Substitutions in a minibinder against a Streptomyces UPF0167 protein

The starting design is a 63-residue helical minibinder that lies against its target, a UPF0167 protein from Streptomyces, mainly along its second helix. All structures and binding effects here come from computation rather than experiment.

Target: MSVSLPHFRYHPDPVASGSIGESAEVCACCNRSTGWIYTATFYTAHDVSGSFCPWCIADGTAAERFEGEFTDPYGLDGISQETLVQVTRRTPGLHAWQDPHWLVHCNDAAAFIGEVGYTELAAHPEALDQLRLDLRMGGWNDATQLEHFLTHLGQGASAMLFRCTVCGTHLAYADAS

Starting design: MKFEEIERILQEEIEAAQAALEEFRRSAGGGTFEDWLEDLMLTQQVERAEREYRRFLRFHGRR

This is the structural model for those sequences.
């Protein structure tokens, strides 16, 4: 029997992605030991001791009370203010080596699936093609070296895989470790 | 620590990250897998430092 975690439209499986983990840690927001705790970054100007359970994230109470965000809004252009609030204040953030950012598609935020390597990314050729193009546009013009980099995702860099919440296409960015 | 002191530290972190990327690009051939991985990492460290500074300004009402 599974624990009934909140639904997160933009982060559908935060346990699998590692952003929510099993823990006896008391939630700093509701002061209960719910069995689950957020393990990624919470951005705030305040001192917060500890972290939050998924329920205090989902209902927006943690972000409001502690005046913070689970995802930096930089780069979330072209989406509604309502969606921006949902992503940044009511959705668990993602773990990344450098600094996480959220992808947009079809004028909505995409849903974060997880950190994956080449084998998993290549099962979504549209995401692999989009990542290849983005890297080429970023100056990675040697095709042999670019393909070598892509086939070694999972070793020194990984793909942060998303799925569009409107059209269902996949997209990704590379995160260097 | 005062706002101005934190702002200076964050700006210095941006400058340091930018300098590291520039130095790497001056010295590297850019043709090996390891060069491309290092370039990606250094680029993302510049972006990280810039976002940290923008977050600091945003949370202090300064954008």
């Amino acid at each position: 029997m599974s624990v009934s975690l909140p639904h997160f439209r933009y982060h559908p499986d935060p346990v699998a992605s590692g952003s929510i983990g099993e823990s006896a840690e008391v939630c700093a927001c509701c002061n209960r030991s719910t069995g689950w705790i957020y393990t990624a970054t919470f951005y705030t100007a305040h001192d917060v001791s500890g972290s939050f359970c998924p329920w205090c994230i989902a209902d927006g109470t943690a972000a409001e009370r502690f005046e913070g965000e689970f995802t930096d809004p930089y780069g979330l252009d072209g989406i509604s203010q309502e969606t921006l609030v949902q992503v940044t204040r009511r959705t668990p953030g993602l773990h990344a080596w450098q600094d996480p950012h959220w992808l947009v598609h079809c004028n909505d935020a995409a849903a974060f699936i997880g950190e994956v390597g080449y084998t998993e990314l290549a099962a979504h050729p549209e995401a692999l093609d989009q990542l290849r193009l983005d890297l080429r546009m970023g100056g990675w013009n040697d095709a042999t070296q670019l393909e070598h980099f892509l086939t070694h995702l999972g070793q020194g860099a990984s793909a942060m895989l998303f799925r569009c919440t409107v059209c269902g296409t996949h997209l990704a960015y590379a995160d260097a470790s | 620590m005062k706002f101005e002191e934190i702002e200076r530290i964050l700006q210095e972190e941006i400058e340091a990250a930018q300098a590291a990327l520039e130095e790497f690009r001056r010295s590297a051939g850019g043709g090996t897998f390891e060069d491309w991985l290092e370039d990606l990492m250094l680029t993302q460290q510049v972006e990280r430092a810039e976002r940290e500074y923008r977050r600091f300004l945003r949370f202090h009402g300064r954008r």

Early in that helix, binder F33, W36 and L40 meet a largely aromatic target patch around W140 and F149. Midway, binder Q44 and R48 hydrogen-bond to the target backbone. Farther along, binder R51, R55 and R58 pair with target acids D99, D72 and E69, while F59 rests against target Y43. Every substitution is in the binder, and each variant is compared with the reference, the best design so far, initially the starting one.

1. What does R55K do near the end of the second helix? Result: predicted binding is reduced. Arginine forms a salt bridge with target D72, whereas lysine only touches D72 and hydrogen-bonds to target Y43. Binder R51 picks up a bridge to D72, so the contacts do not clearly explain the loss.

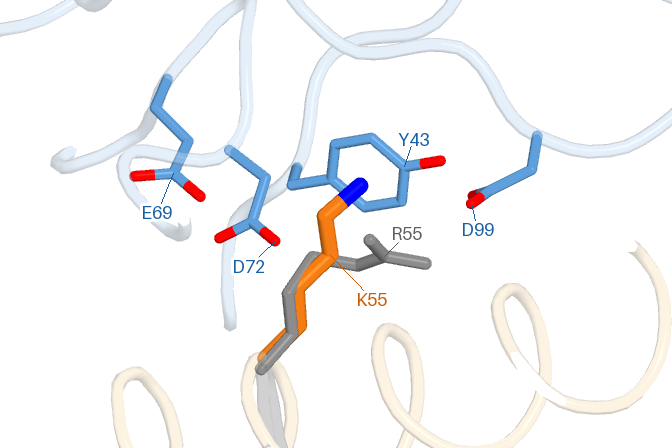
R55K beside target Y43, E69, D72 and D99, with the old side chain gray, the new one orange and target residues blue. Dashes in these pictures mark polar contacts in a single prediction; some don't hold up in repeat predictions, and the text doesn't count them.

2. How does R48K fare at mid-helix? Result: predicted binding is essentially unchanged. Lysine stays against target D99 but gives up arginine's hydrogen bond to the backbone of target Q98, suggesting that this bond is dispensable.

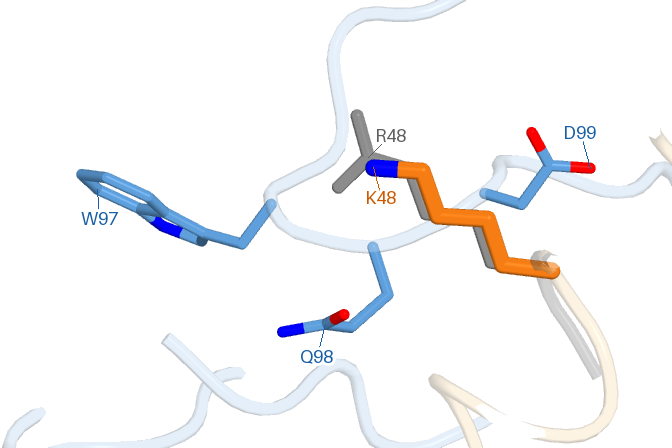
R48K with target W97, Q98 and D99.

3. What happens with R51H? Result: the variant scores level with the reference. Histidine still touches target Y74 and D99, and a hydrogen bond replaces the salt bridge to D99. A mostly uncharged polar partner seems sufficient here.

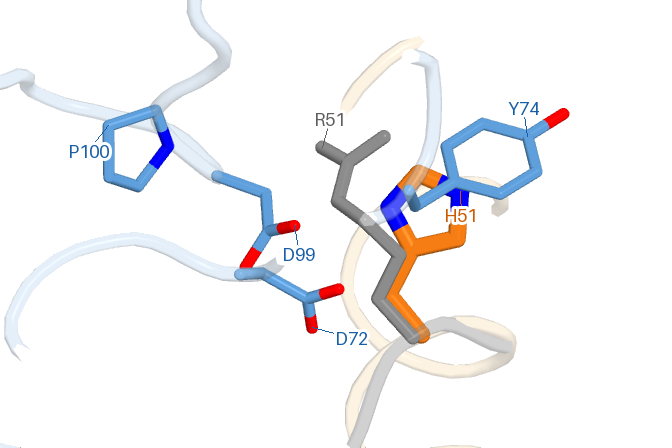
R51H with target D72, Y74, D99 and P100.

4. What follows from shortening a side chain with Q44S? Result: predicted affinity holds steady. Serine keeps contact with target Q98 but loses glutamine's hydrogen bonds to the backbone of target A174 and A176. These apparently add little on balance.

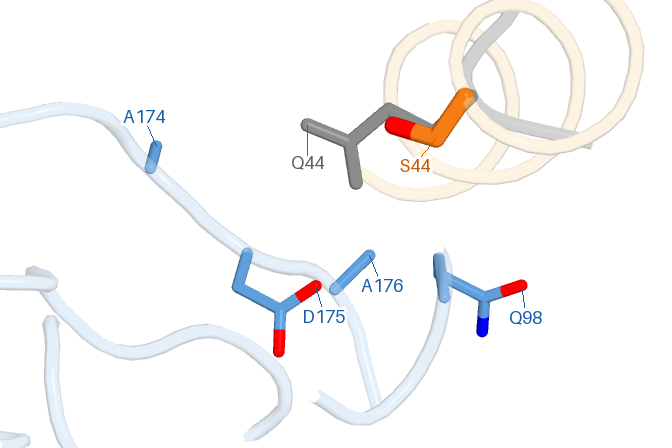
Q44S with target Q98, A174, D175 and A176.

5. How do T32I, L40F, R58E and F59R act together? Result: a large predicted loss, with no reliable placement on the target. In the reference, T32 only grazes target Q145, L40 nestles against target W140, F149 and A176, R58 pairs with target E69 and D72, and F59 covers target Y43. Crowding at 40, charge repulsion at 58 and lost aromatic packing at 59 are all plausible, but none is isolated.

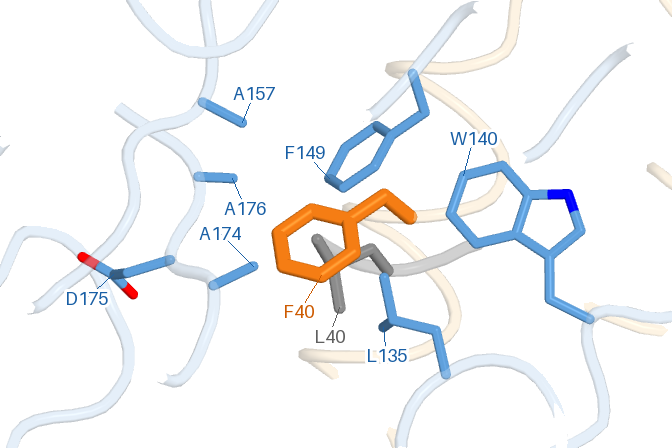
L40F with target W140, F149, A157 and A176.

6. What is the effect of the smaller ring in W36F? Result: no appreciable change in predicted binding. Phenylalanine remains against target W140 and trades contact with target Q145 for F149, so tryptophan itself seems unnecessary.

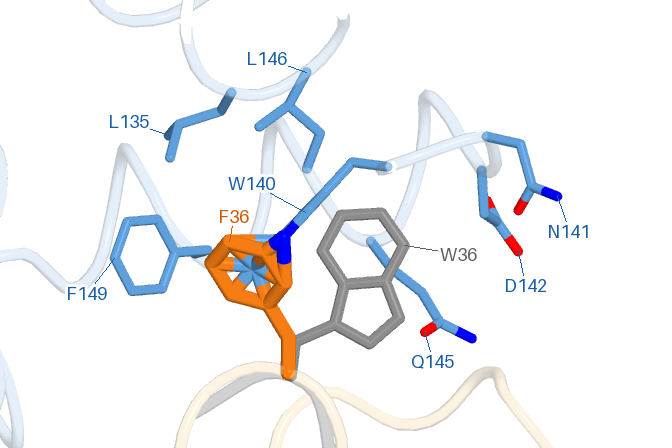
W36F with target W140, Q145 and F149.

7. What about W36V, Q45Y, R51K and R55F combined? Result: predicted affinity decreases sharply. Binder V36 touches target W140 and F149, Y45 finds no lasting partner, and K51 keeps the bridge to target D99. Binder F55 lies against target Y43 and D72 without a salt bridge. Elsewhere, binder G31 loses its backbone hydrogen bond to target Q145, and L40 leaves target F149. Both ends of the interface shift, and no single substitution can be blamed.

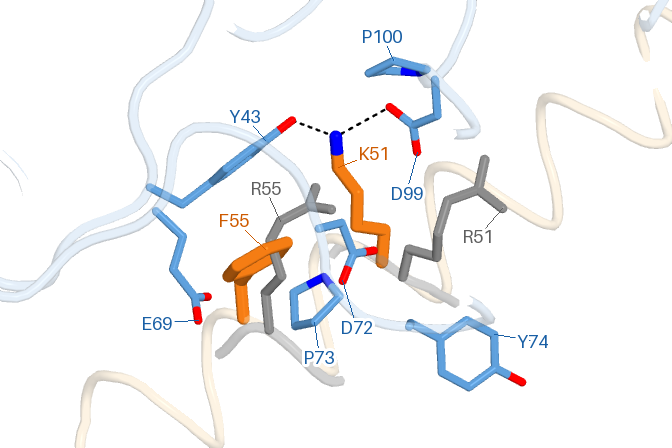
R51K and R55F with target Y43, D72, Y74 and D99.

8. What does W36K do beside the aromatic patch? Result: the variant scores about the same as the reference. Lysine retains contact with target W140 and hydrogen-bonds to the backbone of target G139, while binder F33 loses its backbone bond to target Q145. A long carbon stem with a polar tip can apparently stand in for the ring.

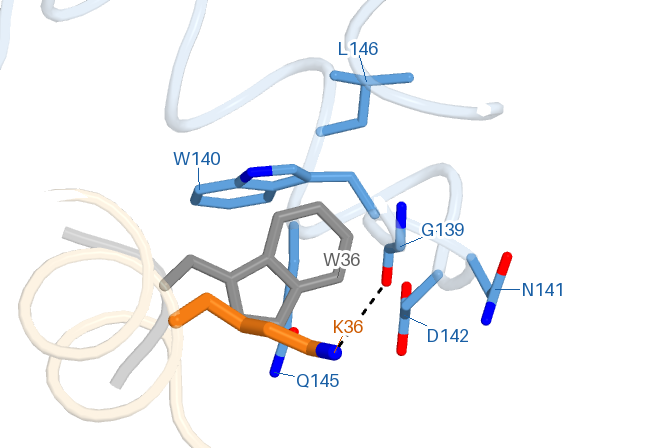
W36K with target G139, W140 and Q145.

9. How does the set M41I, R51N, R55I and F59I compare? Result: predicted binding is about unchanged. Binder I41 only brushes target A176, where methionine packed, and I59 keeps target Y43 and T44 but lets go of A45 and E69. Binder N51 hydrogen-bonds to target D99, and I55 touches target Y43 and D72. Both positions lose their salt bridges, though a new one from binder R54 to D72 may compensate.

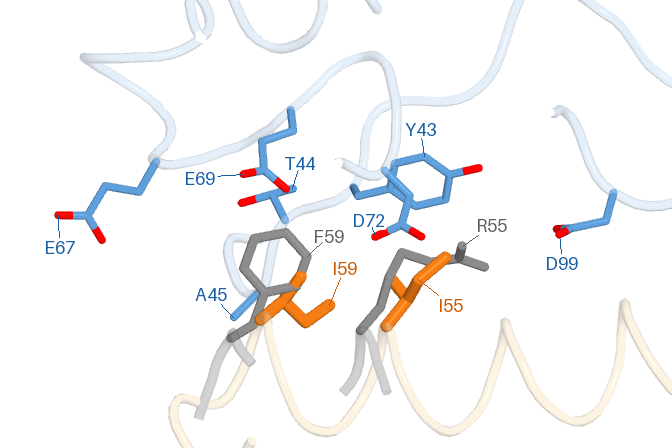
F59I and R55I with target Y43, T44, E69 and D72.

10. What comes of F33I, R48E, R58Q and F59R? Result: the set is predicted to weaken binding greatly, and no dependable bound arrangement emerges. It removes the ring that meets target H148 and F149, places an acid at a position facing target D99, and removes the charge paired with target E69 and D72. Like variant 5, it loses R58 and includes F59R, which makes those changes suspects without proving either harmful.

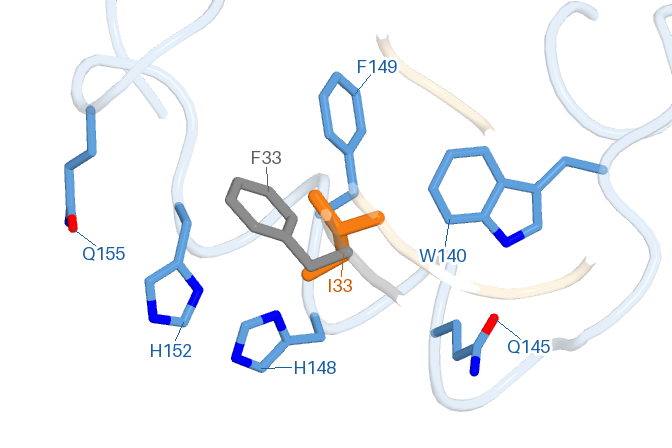
F33I with target Q145, H148, F149 and H152.

11. How does R55N fare? Result: predicted affinity stays about the same. Asparagine keeps contact with target Y43 and hydrogen-bonds to target D72, while binder R51 and R54 form bridges to that acid. Position 55 thus needs no positive charge, and the lost bridge alone cannot account for R55K.

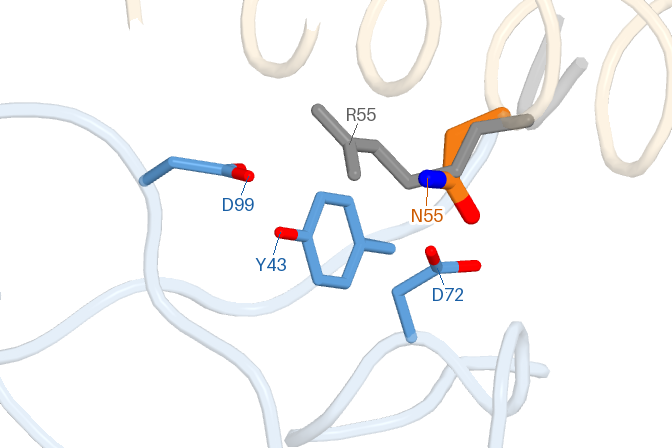
R55N with target Y43, D72 and D99.

12. And R48N? Result: neither a predicted gain nor a loss. Asparagine exchanges arginine's bond to the target Q98 backbone for hydrogen bonds to Q98 and the D99 backbone. This site appears to accept polar side chains of differing length.

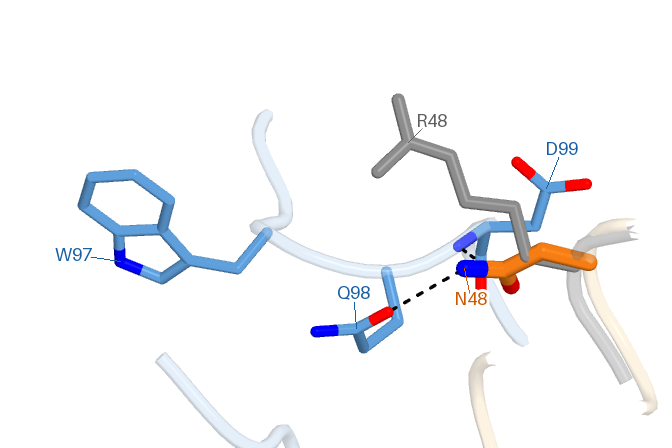
R48N with target W97, Q98 and D99.

13. What do W36R, L37F, M41V and R48K do together? Result: predicted binding is improved. Binder R36 keeps contact with target W140 and hydrogen-bonds to the target G139 backbone. Where leucine touched only target G156, F37 also reaches F149 and A157. Binder V41 makes only glancing contact, and K48 lies against target Q98 and D99 without the backbone bond. Fuller coverage of the aromatic patch may explain the gain, though no substitution can be credited alone. All four are carried forward in the new reference.

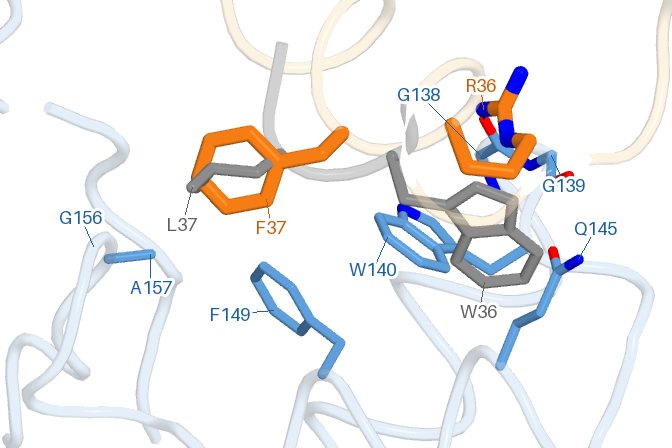
W36R and L37F with target G139, W140, F149, G156 and A157.

14. How does this reference respond to Q44N, Q45K, R51H and R55K? Result: the variant scores far below it. Binder N44 loses the backbone bonds to target A174 and A176, while K45 still only skims target Q98. Both replaced arginines bridged target D72 and D99. Now H51 hydrogen-bonds to target Y43 and D72, K55 touches only Y43, and binder E47 lies near the like-charged target D99. Binder R58 also loses its bridge to D72, although R54 gains one. Disruption of this charge network is a plausible cause.

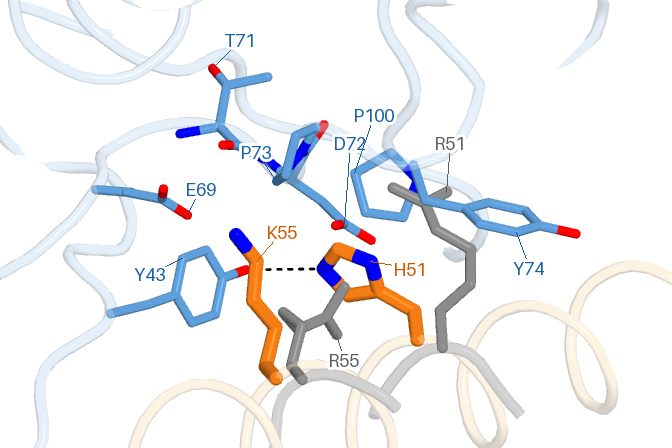
R51H and R55K with target Y43, D72 and Y74.

15. What does F24L do in the first helix? Result: predicted affinity increases. Neither side chain makes lasting contact with the target, so the contacts offer no explanation, though altered packing within the binder is possible. F24L joins the reference.

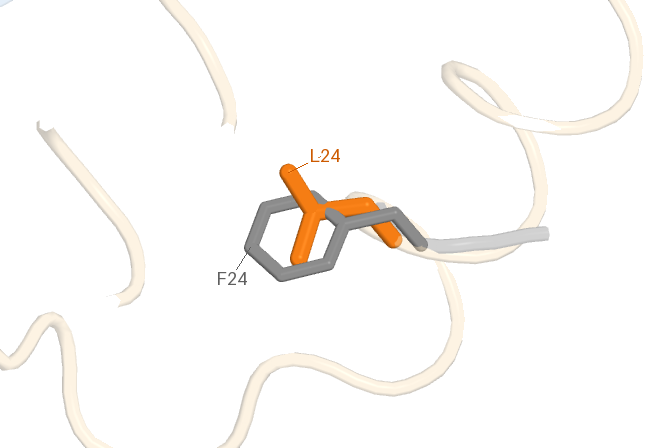
F24L, with no target residue close enough to be drawn.

16. What is the effect of S27T, A28S, Q45N and R54E? Result: predicted binding is effectively unchanged. Binder positions 27 and 28 stay off the target, N45 gains a hydrogen bond to target Q98, and E54 loses arginine's faint contact with target Y74. These peripheral changes bring no net benefit and are not kept.

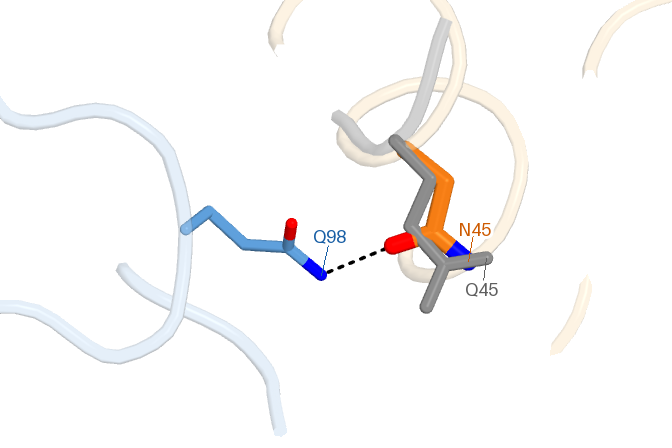
Q45N with target Q98.

The best design overall is variant 15, which carries F24L, W36R, L37F, M41V and R48K. It scores above the starting design, and its interface is confidently predicted.

Final design: MKFEEIERILQEEIEAAQAALEELRRSAGGGTFEDRFEDLVLTQQVEKAEREYRRFLRFHGRR

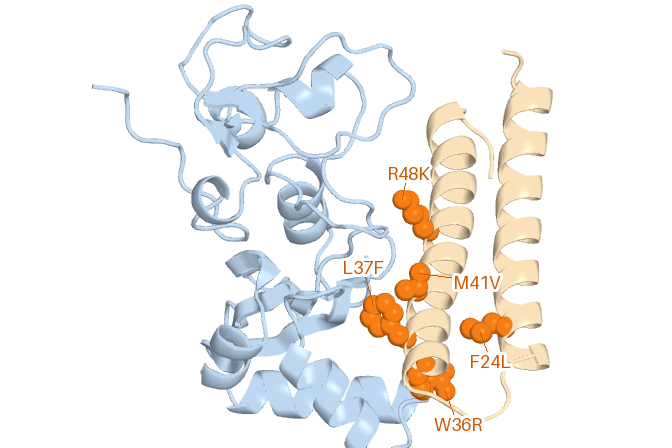
The final complex, with the target pale blue, the binder pale orange and side chains that differ from the start as orange spheres.

What does this target want from a binder? The predictions favor hydrophobic coverage of the target patch around W140 and F149, supplied in the best design by phenylalanines at binder positions 33 and 37 and leucine at 40. Position 36 accepts an aromatic ring or a long basic side chain that reaches the target G139 backbone. At mid-helix, positions 44 and 48 tolerate smaller polar residues.

Opposite target E69, D72 and D99, the predictions favor basic or hydrogen-bonding partners, with arginines at binder positions 51, 55 and 58 in the best design. Those at 51 and 55 are individually replaceable, but lysine at 55 brings a predicted loss. Position 59 appears to suit a hydrophobic side chain against target Y43 and T44. Evidence from combined substitutions also argues for avoiding arginine at 59, acids at 48 or 58, and removal of R58.